The binder covers a surface of Protein yippee-like, from Petrosaviidae, that is made mostly of loops, together with part of a strand and a short helical stretch.

Target sequence: MGLLFLERLEGEGVFRCRRCRVDAASKDAIISRDFYGRSGRAYLFDHVVNICLGPNEDRYLVTGLHTVNDIYCSCCQQILGWRYEKAYEQSQKYKEGKYILERARMVKDG

The starting design is a helical minibinder of 81 residues, with no reliably predicted placement on the target.

Starting sequence: NDLLDYLDKMENADVEEAAKKLDQIAFYVDFAFERISSRARILILELFKEIREGKIDKEIFKRKLKEFVGLMKEFVRRESQ

The predicted pose of the binder on its target:
């Protein structure tokens, strides 16, 4: 097995995987708190750590065509959310390269 | 319920803010698409078409949005029982 290198986030307001408590994102990386996914409220982040990405999947959302990847905890493999690989509508491009983590999949120190 | 509060805020927002709020629930709506009413499906597709095309008639958009929000509140309440 290859080594699993876990990154630690410093400061207050760290969101962690609900199952295994490994760090996932800092509150300082939040772009928006006003998203909703399959399990409820979700936050858009510009930076996350300790995650693995699933394969690219094209989806025709009501907001237009998107390419997304599921996000998995690198430690315990629990699904945490999704990442926007590409948004084909110009109004949606602010999401490209950004990460959604679902609040139900996280705990917050704090 | 956080989503119910969000839908209330959307209904009371001006057109530009309401369009942004609609985008932010798109994944939820997509997940629920087969379980919401056919009228709600039609409304959300029409609302996003207007947003995508950039030709929004404020009165028509707000009327459709109000009806869509009403239907979604009923759905969300039903799902939380």
């Amino acid at each position: 097995m290859g080594l699993l290198f876990l990154e630690r986030l410093e400061g207050e307001g760290v969101f962690r995987c609900r199952r295994c408590r490994v760090d996932a994102a800092s509150k300082d990386a939040i772009i928006s708190r006003d998203f909703y996914g399959r399990s409820g409220r979700a936050y858009l982040f510009d930076h996350v750590v300790n995650i693995c990405l699933g394969p690219n999947e094209d989806r025709y959302l009501v907001t237009g065509l998107h390419t997304v990847n599921d996000i998995y905890c690198s430690c315990c493999q629990q699904i945490l959310g999704w990442r926007y690989e590409k948004a084909y509508e110009q109004s949606q491009k602010y999401k490209e390269g950004k990460y959604i983590l679902e609040r139900a999949r996280m705990v917050k120190d704090g | 319920n956080d989503l119910l509060d969000y839908l209330d805020k959307m209904e009371n927002a001006d057109v530009e803010e309401a369009a942004k709020k609609l985008d932010q629930i798109a994944f939820y709506v997509d997940f629920a698409f087969e379980r919401i009413s056919s009228r709600a499906r039609i409304l959300i597709l029409e609302l996003f078409k207007e947003i995508r095309e950039g030709k929004i008639d404020k009165e028509i958009f707000k009327r459709k949005l109000k009806e869509f929000v009403g239907l979604m509140k009923e759905f969300v309440r039903r799902e939380s029982q």

All structures and binding effects described here come from computational prediction, and none has been measured in a laboratory. Mutations are always in the binder.

## Candidate 1

Is the predicted effect of Y6F on affinity positive, negative, or null?

Essentially null. Removing the hydroxyl from this helix 1 tyrosine leaves the binder's placement uncertain, and the start remains the running best.

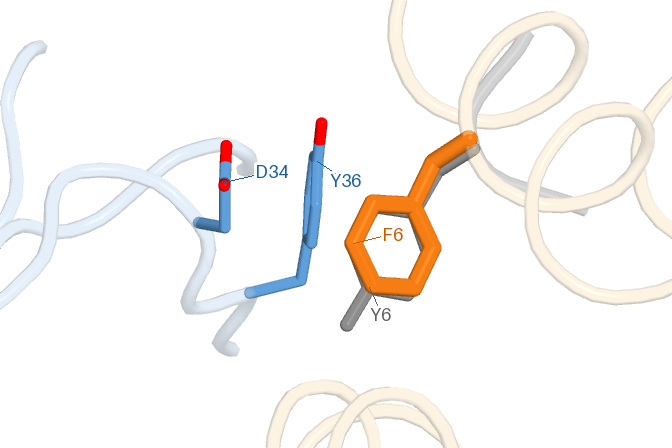
Y6F beside target D34 and Y36, with the old side chain gray, the new one orange and target residues blue. These views use one predicted model apiece and draw its polar contacts as dashes; a bond that most other predictions lack is treated as absent in the text.

## Candidate 2

Does the variant with L3V, Q24W and F27Y bind the target more tightly than the running best?

No; predicted binding is weaker. Helix 1 gets a smaller hydrophobic side chain, while helix 2 gains a bulky indole and a hydroxyl. Neither version docks convincingly, so contacts cannot explain the decline.

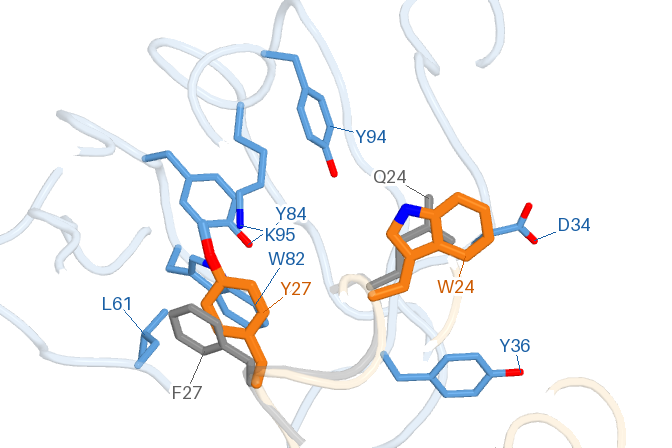
F27Y and Q24W with target D34, Y36, L61, W82, Y84, Y94 and K95.

## Candidate 3

True or false: D30G would boost the binder's affinity for the target?

False; computed affinity goes down. Glycine removes a charge and may loosen helix 2, though there is no dependable interface against which to check that idea.

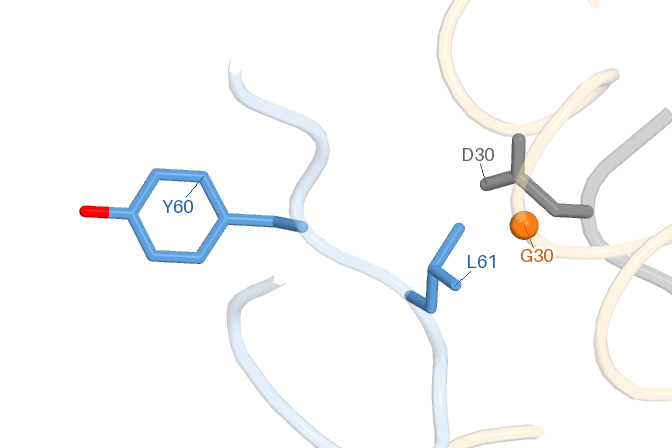
D30G with target Y60 and L61.

## Candidate 4

Is the modelled effect of D23Y on affinity positive, negative, or null?

Negative. A large aromatic replaces a small acid on helix 2. Placement stays unresolved, and so does the cause.

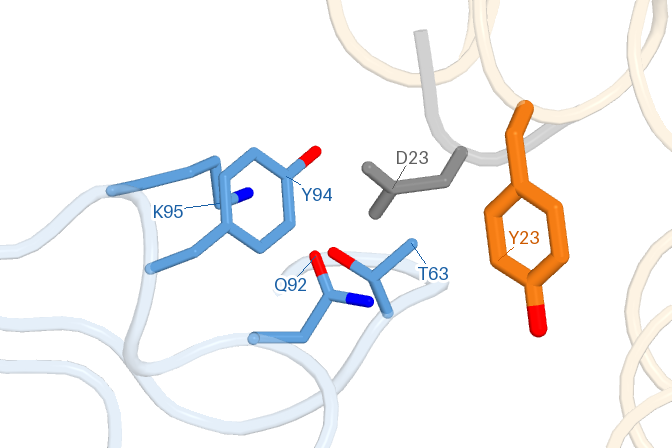
D23Y with target T63, Q92, Y94 and K95.

## Candidate 5

With D2V, L3G and F27M, does the binder hold the target more tightly than the running best?

No; binding is expected to weaken. The start of helix 1 loses an acid and a leucine, and helix 2 trades a ring for a flexible chain. No trustworthy contacts show which change matters.

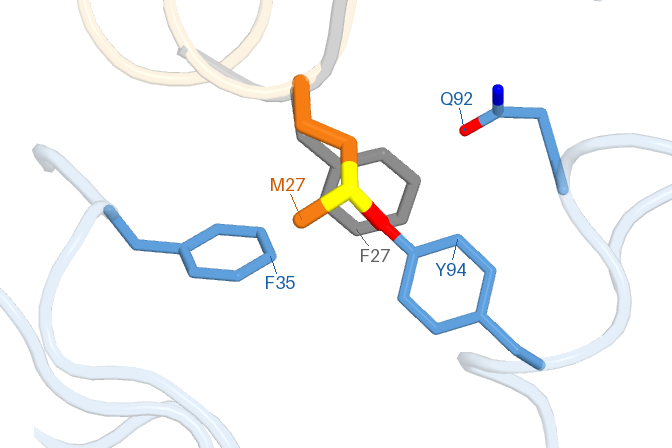
F27M with target F35, Q92 and Y94, the old binder superimposed on the new pose.

## Candidate 6

True or false: D2W, Y28S and R52N together would raise affinity?

False; predicted affinity falls. Helices 1 and 3 each lose a charge and helix 2 loses a ring, again without a clear binding arrangement to interpret. The start is still the running best.

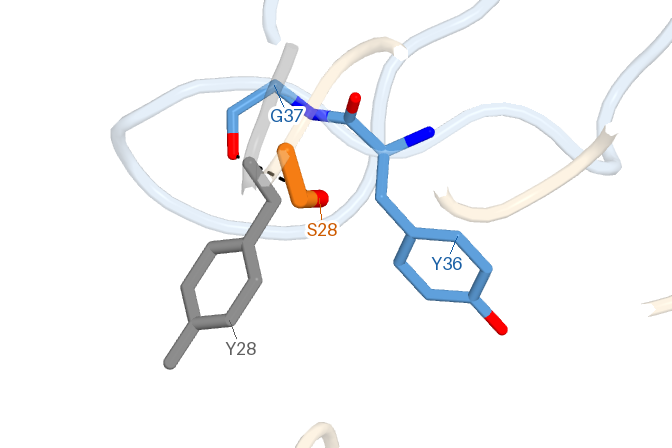
Y28S with target Y36 and G37.

## Candidate 7

Is the computed effect of Q24N, D30S and R52E on affinity positive, negative, or null?

Positive, and the binder now takes a well-defined position. On helix 2, N24 rests against target D34 and F35 and forms a backbone-to-backbone hydrogen bond with target Y36. S30 touches target L61 and hydrogen-bonds to the backbone of target V62. On helix 3, E52 hydrogen-bonds to target S91, although it also lies against the like-charged target E89.

A small neutral serine plausibly suits the hydrophobic loop better than aspartate, but no mutation can be credited alone. All three carry forward.

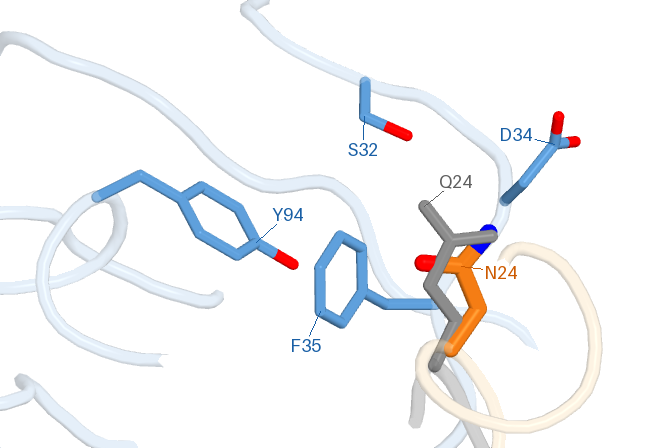
Q24N with target S32, D34, F35 and Y94.

## Candidate 8

Does the Y6V, V29I and I44M variant bind more tightly than the running best?

No; modelled binding is far weaker, and the defined placement is lost. Binder Y6 had leaned on target D34 and Y36, while I44 on helix 3 met target V62 and V29 on helix 2 grazed it. Losing the ring or crowding V62 could be responsible.

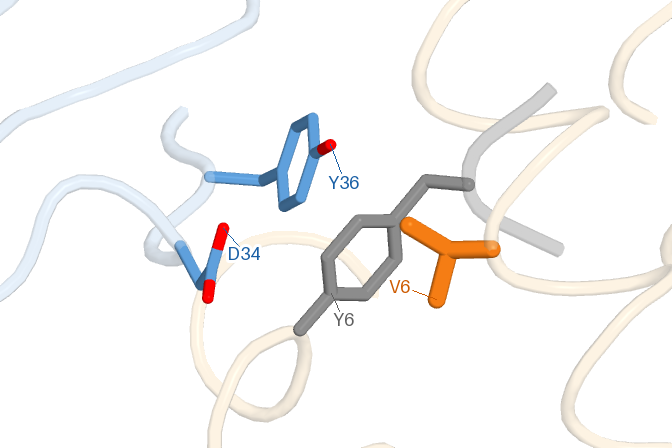
Y6V with target D34 and Y36.

## Candidate 9

True or false: D23Q, N24Y and A26L would strengthen binding?

False; predicted affinity drops sharply, and docking becomes uncertain. In the running best, D23 hydrogen-bonds to target Q92 and Y94, N24 fits against target D34 and F35, and A26 meets target T63. All three helix 2 side chains grow, perhaps beyond what this close-fitting face can hold.

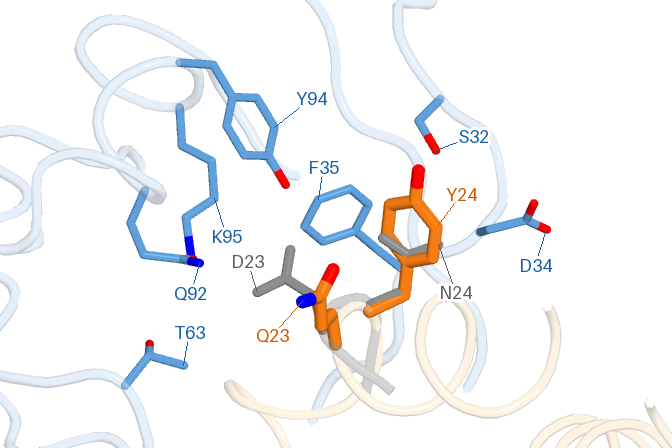
N24Y and D23Q with target S32, D34, F35, T63, Q92, Y94 and K95.

## Candidate 10

Is the expected effect of D2E on affinity positive, negative, or null?

Negative. On helix 1, D2 forms a salt bridge with target R41 and a hydrogen bond with target Y36. Glutamate keeps the bridge but loses the hydrogen bond, possibly because its extra methylene shifts the carboxylate. The running best is unchanged.

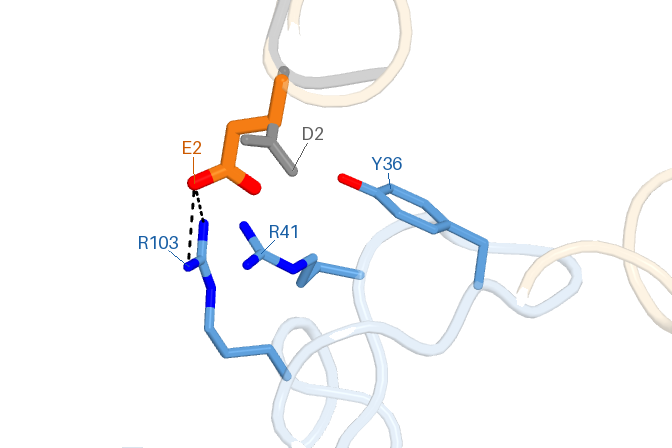
D2E with target Y36, R41 and R103.

## Candidate 11

Does a binder carrying L3K, Y6F, N24Q and F33Y grip the target more tightly than the running best?

No; computed binding is much weaker, with no settled placement. Binder L3 and Y6 had flanked target Y36, N24 had met target D34 and F35, and F33 on helix 2 had covered target V62. Added polarity at positions 3 and 33 may spoil hydrophobic contacts, and N24Q reverses a mutation from candidate 7, but the effects cannot be separated.

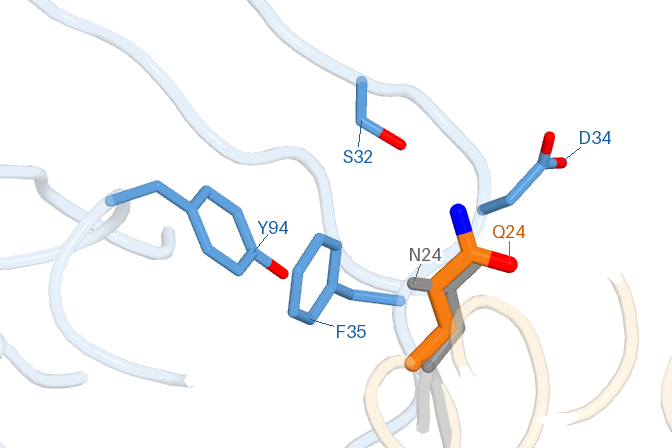
N24Q with target S32, D34, F35 and Y94.

## Candidate 12

True or false: F33H would increase affinity?

False; modelled affinity falls steeply, and this one mutation is enough to unsettle the docking. The smaller, more polar histidine probably cannot replace phenylalanine against the hydrophobic target V62. F33 stays.

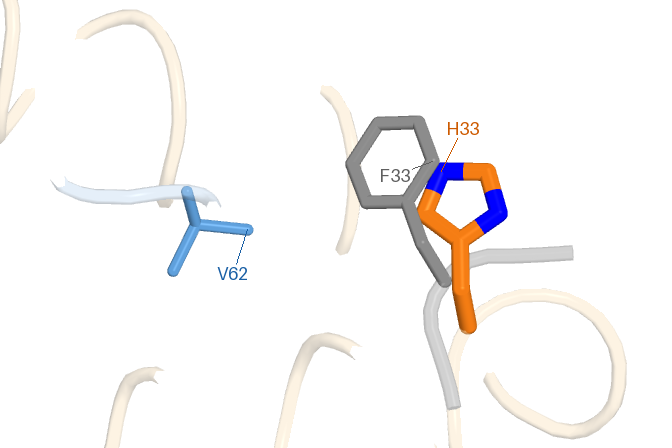
F33H with target V62.

## Candidate 13

Is the predicted effect of F27D on affinity positive, negative, or null?

Strongly positive. On helix 2, F27 lay against target L61 and W82. Aspartate instead touches target W82 and Y84 and hydrogen-bonds to Y84. Elsewhere, binder D2 now nestles against target Y36, and binder Y28 gains a backbone-to-backbone hydrogen bond with that same tyrosine.

Tryptophan and tyrosine carry hydrogen-bond donors on their rims, so a short acceptor may suit them better than another ring, and may let the helix sit closer. F27D carries forward.

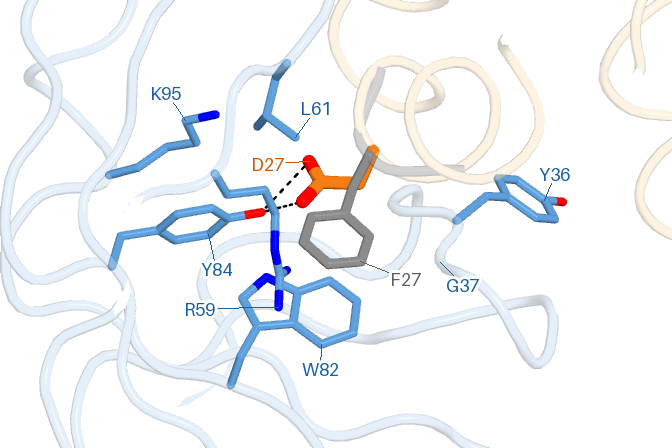
F27D with target Y36, G37, R59, L61, W82, Y84 and K95.

## Candidate 14

Does the A19K variant bind the target more tightly than the running best?

Yes, it is predicted to bind more tightly. Neither alanine nor lysine at this helix 2 position makes a lasting contact with the target, although binder F31 gains one with target W82. The benefit may be indirect, and its mechanism is unclear. A19K is kept.

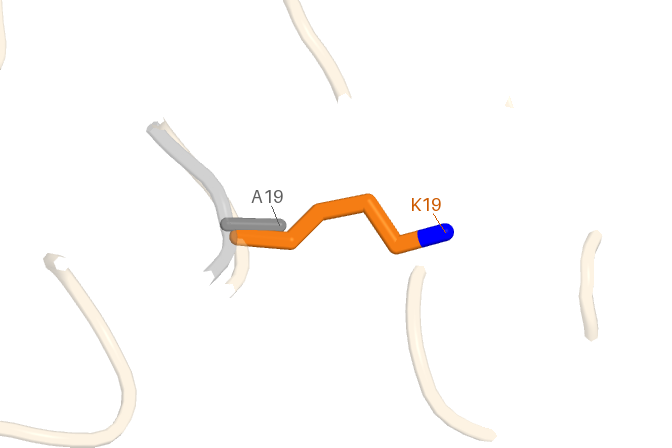
A19K, with no target residue near enough to be drawn.

## Candidate 15

True or false: D2E, Y6M, I44V and K62M would boost affinity?

True, computed affinity goes up. E2 keeps the salt bridge to target R41 and has a backbone hydrogen bond with target Y36, but no longer packs against it. M6 stays on target Y36 while leaving target D34. The smaller V44 still reaches target V62, and position 62 on the binder's helix 4 has no persistent contact before or after. Meanwhile, binder D27 gains a hydrogen bond to target W82, and binder A26 eases away from target T63.

D2E alone was unfavorable in candidate 10, so its companions or the changed background may offset it. All four enter the running best.

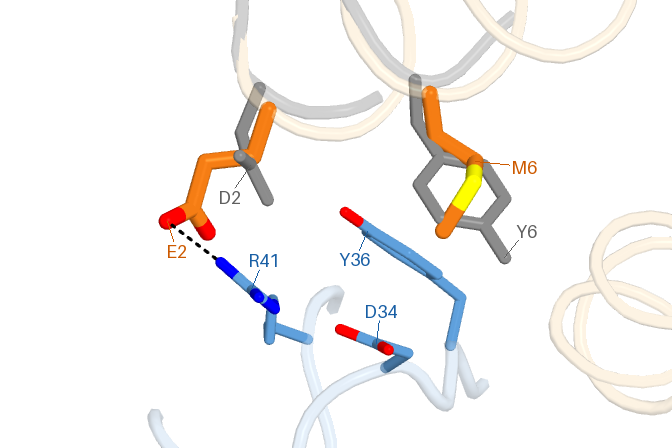
D2E and Y6M with target D34, Y36 and R41.

## Candidate 16

Is the modelled effect of A26L, Y28F, F31Y and V44L on affinity positive, negative, or null?

Strongly negative, and the placement becomes unreliable. Binder A26 had brushed target V62 and T63, and Y28 had lain along target Y36 and G37. Binder F31 had met target G37, R38 and W82, and V44 had touched target V62.

The leucines may crowd the target's V62 loop, while the aromatic swaps remove one hydroxyl and add another at the interface. A26L also features in candidate 9's steep decline, which is suggestive, but it is never tested alone. None of the four is kept.

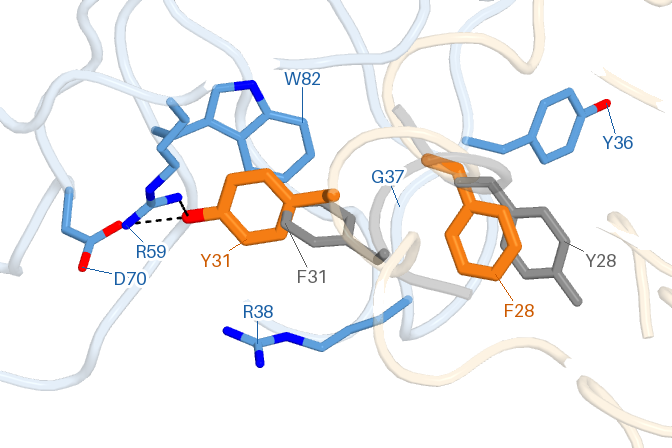
F31Y and Y28F with target Y36, G37, R38, R59, D70 and W82.

## The resulting design

Which design is best overall?

Candidate 15, which has a confidently modelled interface and is predicted to bind far better than the start. It carries D2E, Y6M, A19K, Q24N, F27D, D30S, I44V, R52E and K62M.

Final sequence: NELLDMLDKMENADVEEAKKKLDNIADYVSFAFERISSRARILVLELFKEIEEGKIDKEIFMRKLKEFVGLMKEFVRRESQ

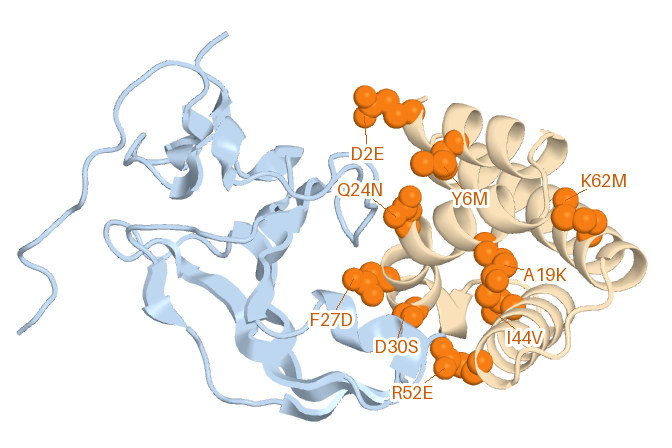
The final complex, with the target pale blue, the binder pale orange and side chains that differ from the start as orange spheres.

What does this target want from a binder?

The predictions favor short polar side chains along helix 2. The clearest case is D27, bonding to target W82 and Y84. It is joined by D23 for target Q92 and Y94, N24 beside target D34, and S30 for the backbone of target V62.

They also favor two hydrophobic clusters. Binder L3, M6, I25 and Y28 surround target Y36, while binder F33, V44, L45 and F48 gather around target V62. Binder F31 adds an aromatic contact with target G37, R38 and W82. At the edges, an acid at binder position 2 pairs with target R41, and E52 bonds to target S91.

The predictions disfavor histidine at binder position 33 and phenylalanine at 27. Less certainly, since the evidence comes from grouped mutations or unresolved placements, they argue against extra bulk at 23, 24 and 26, and against glycine at 30.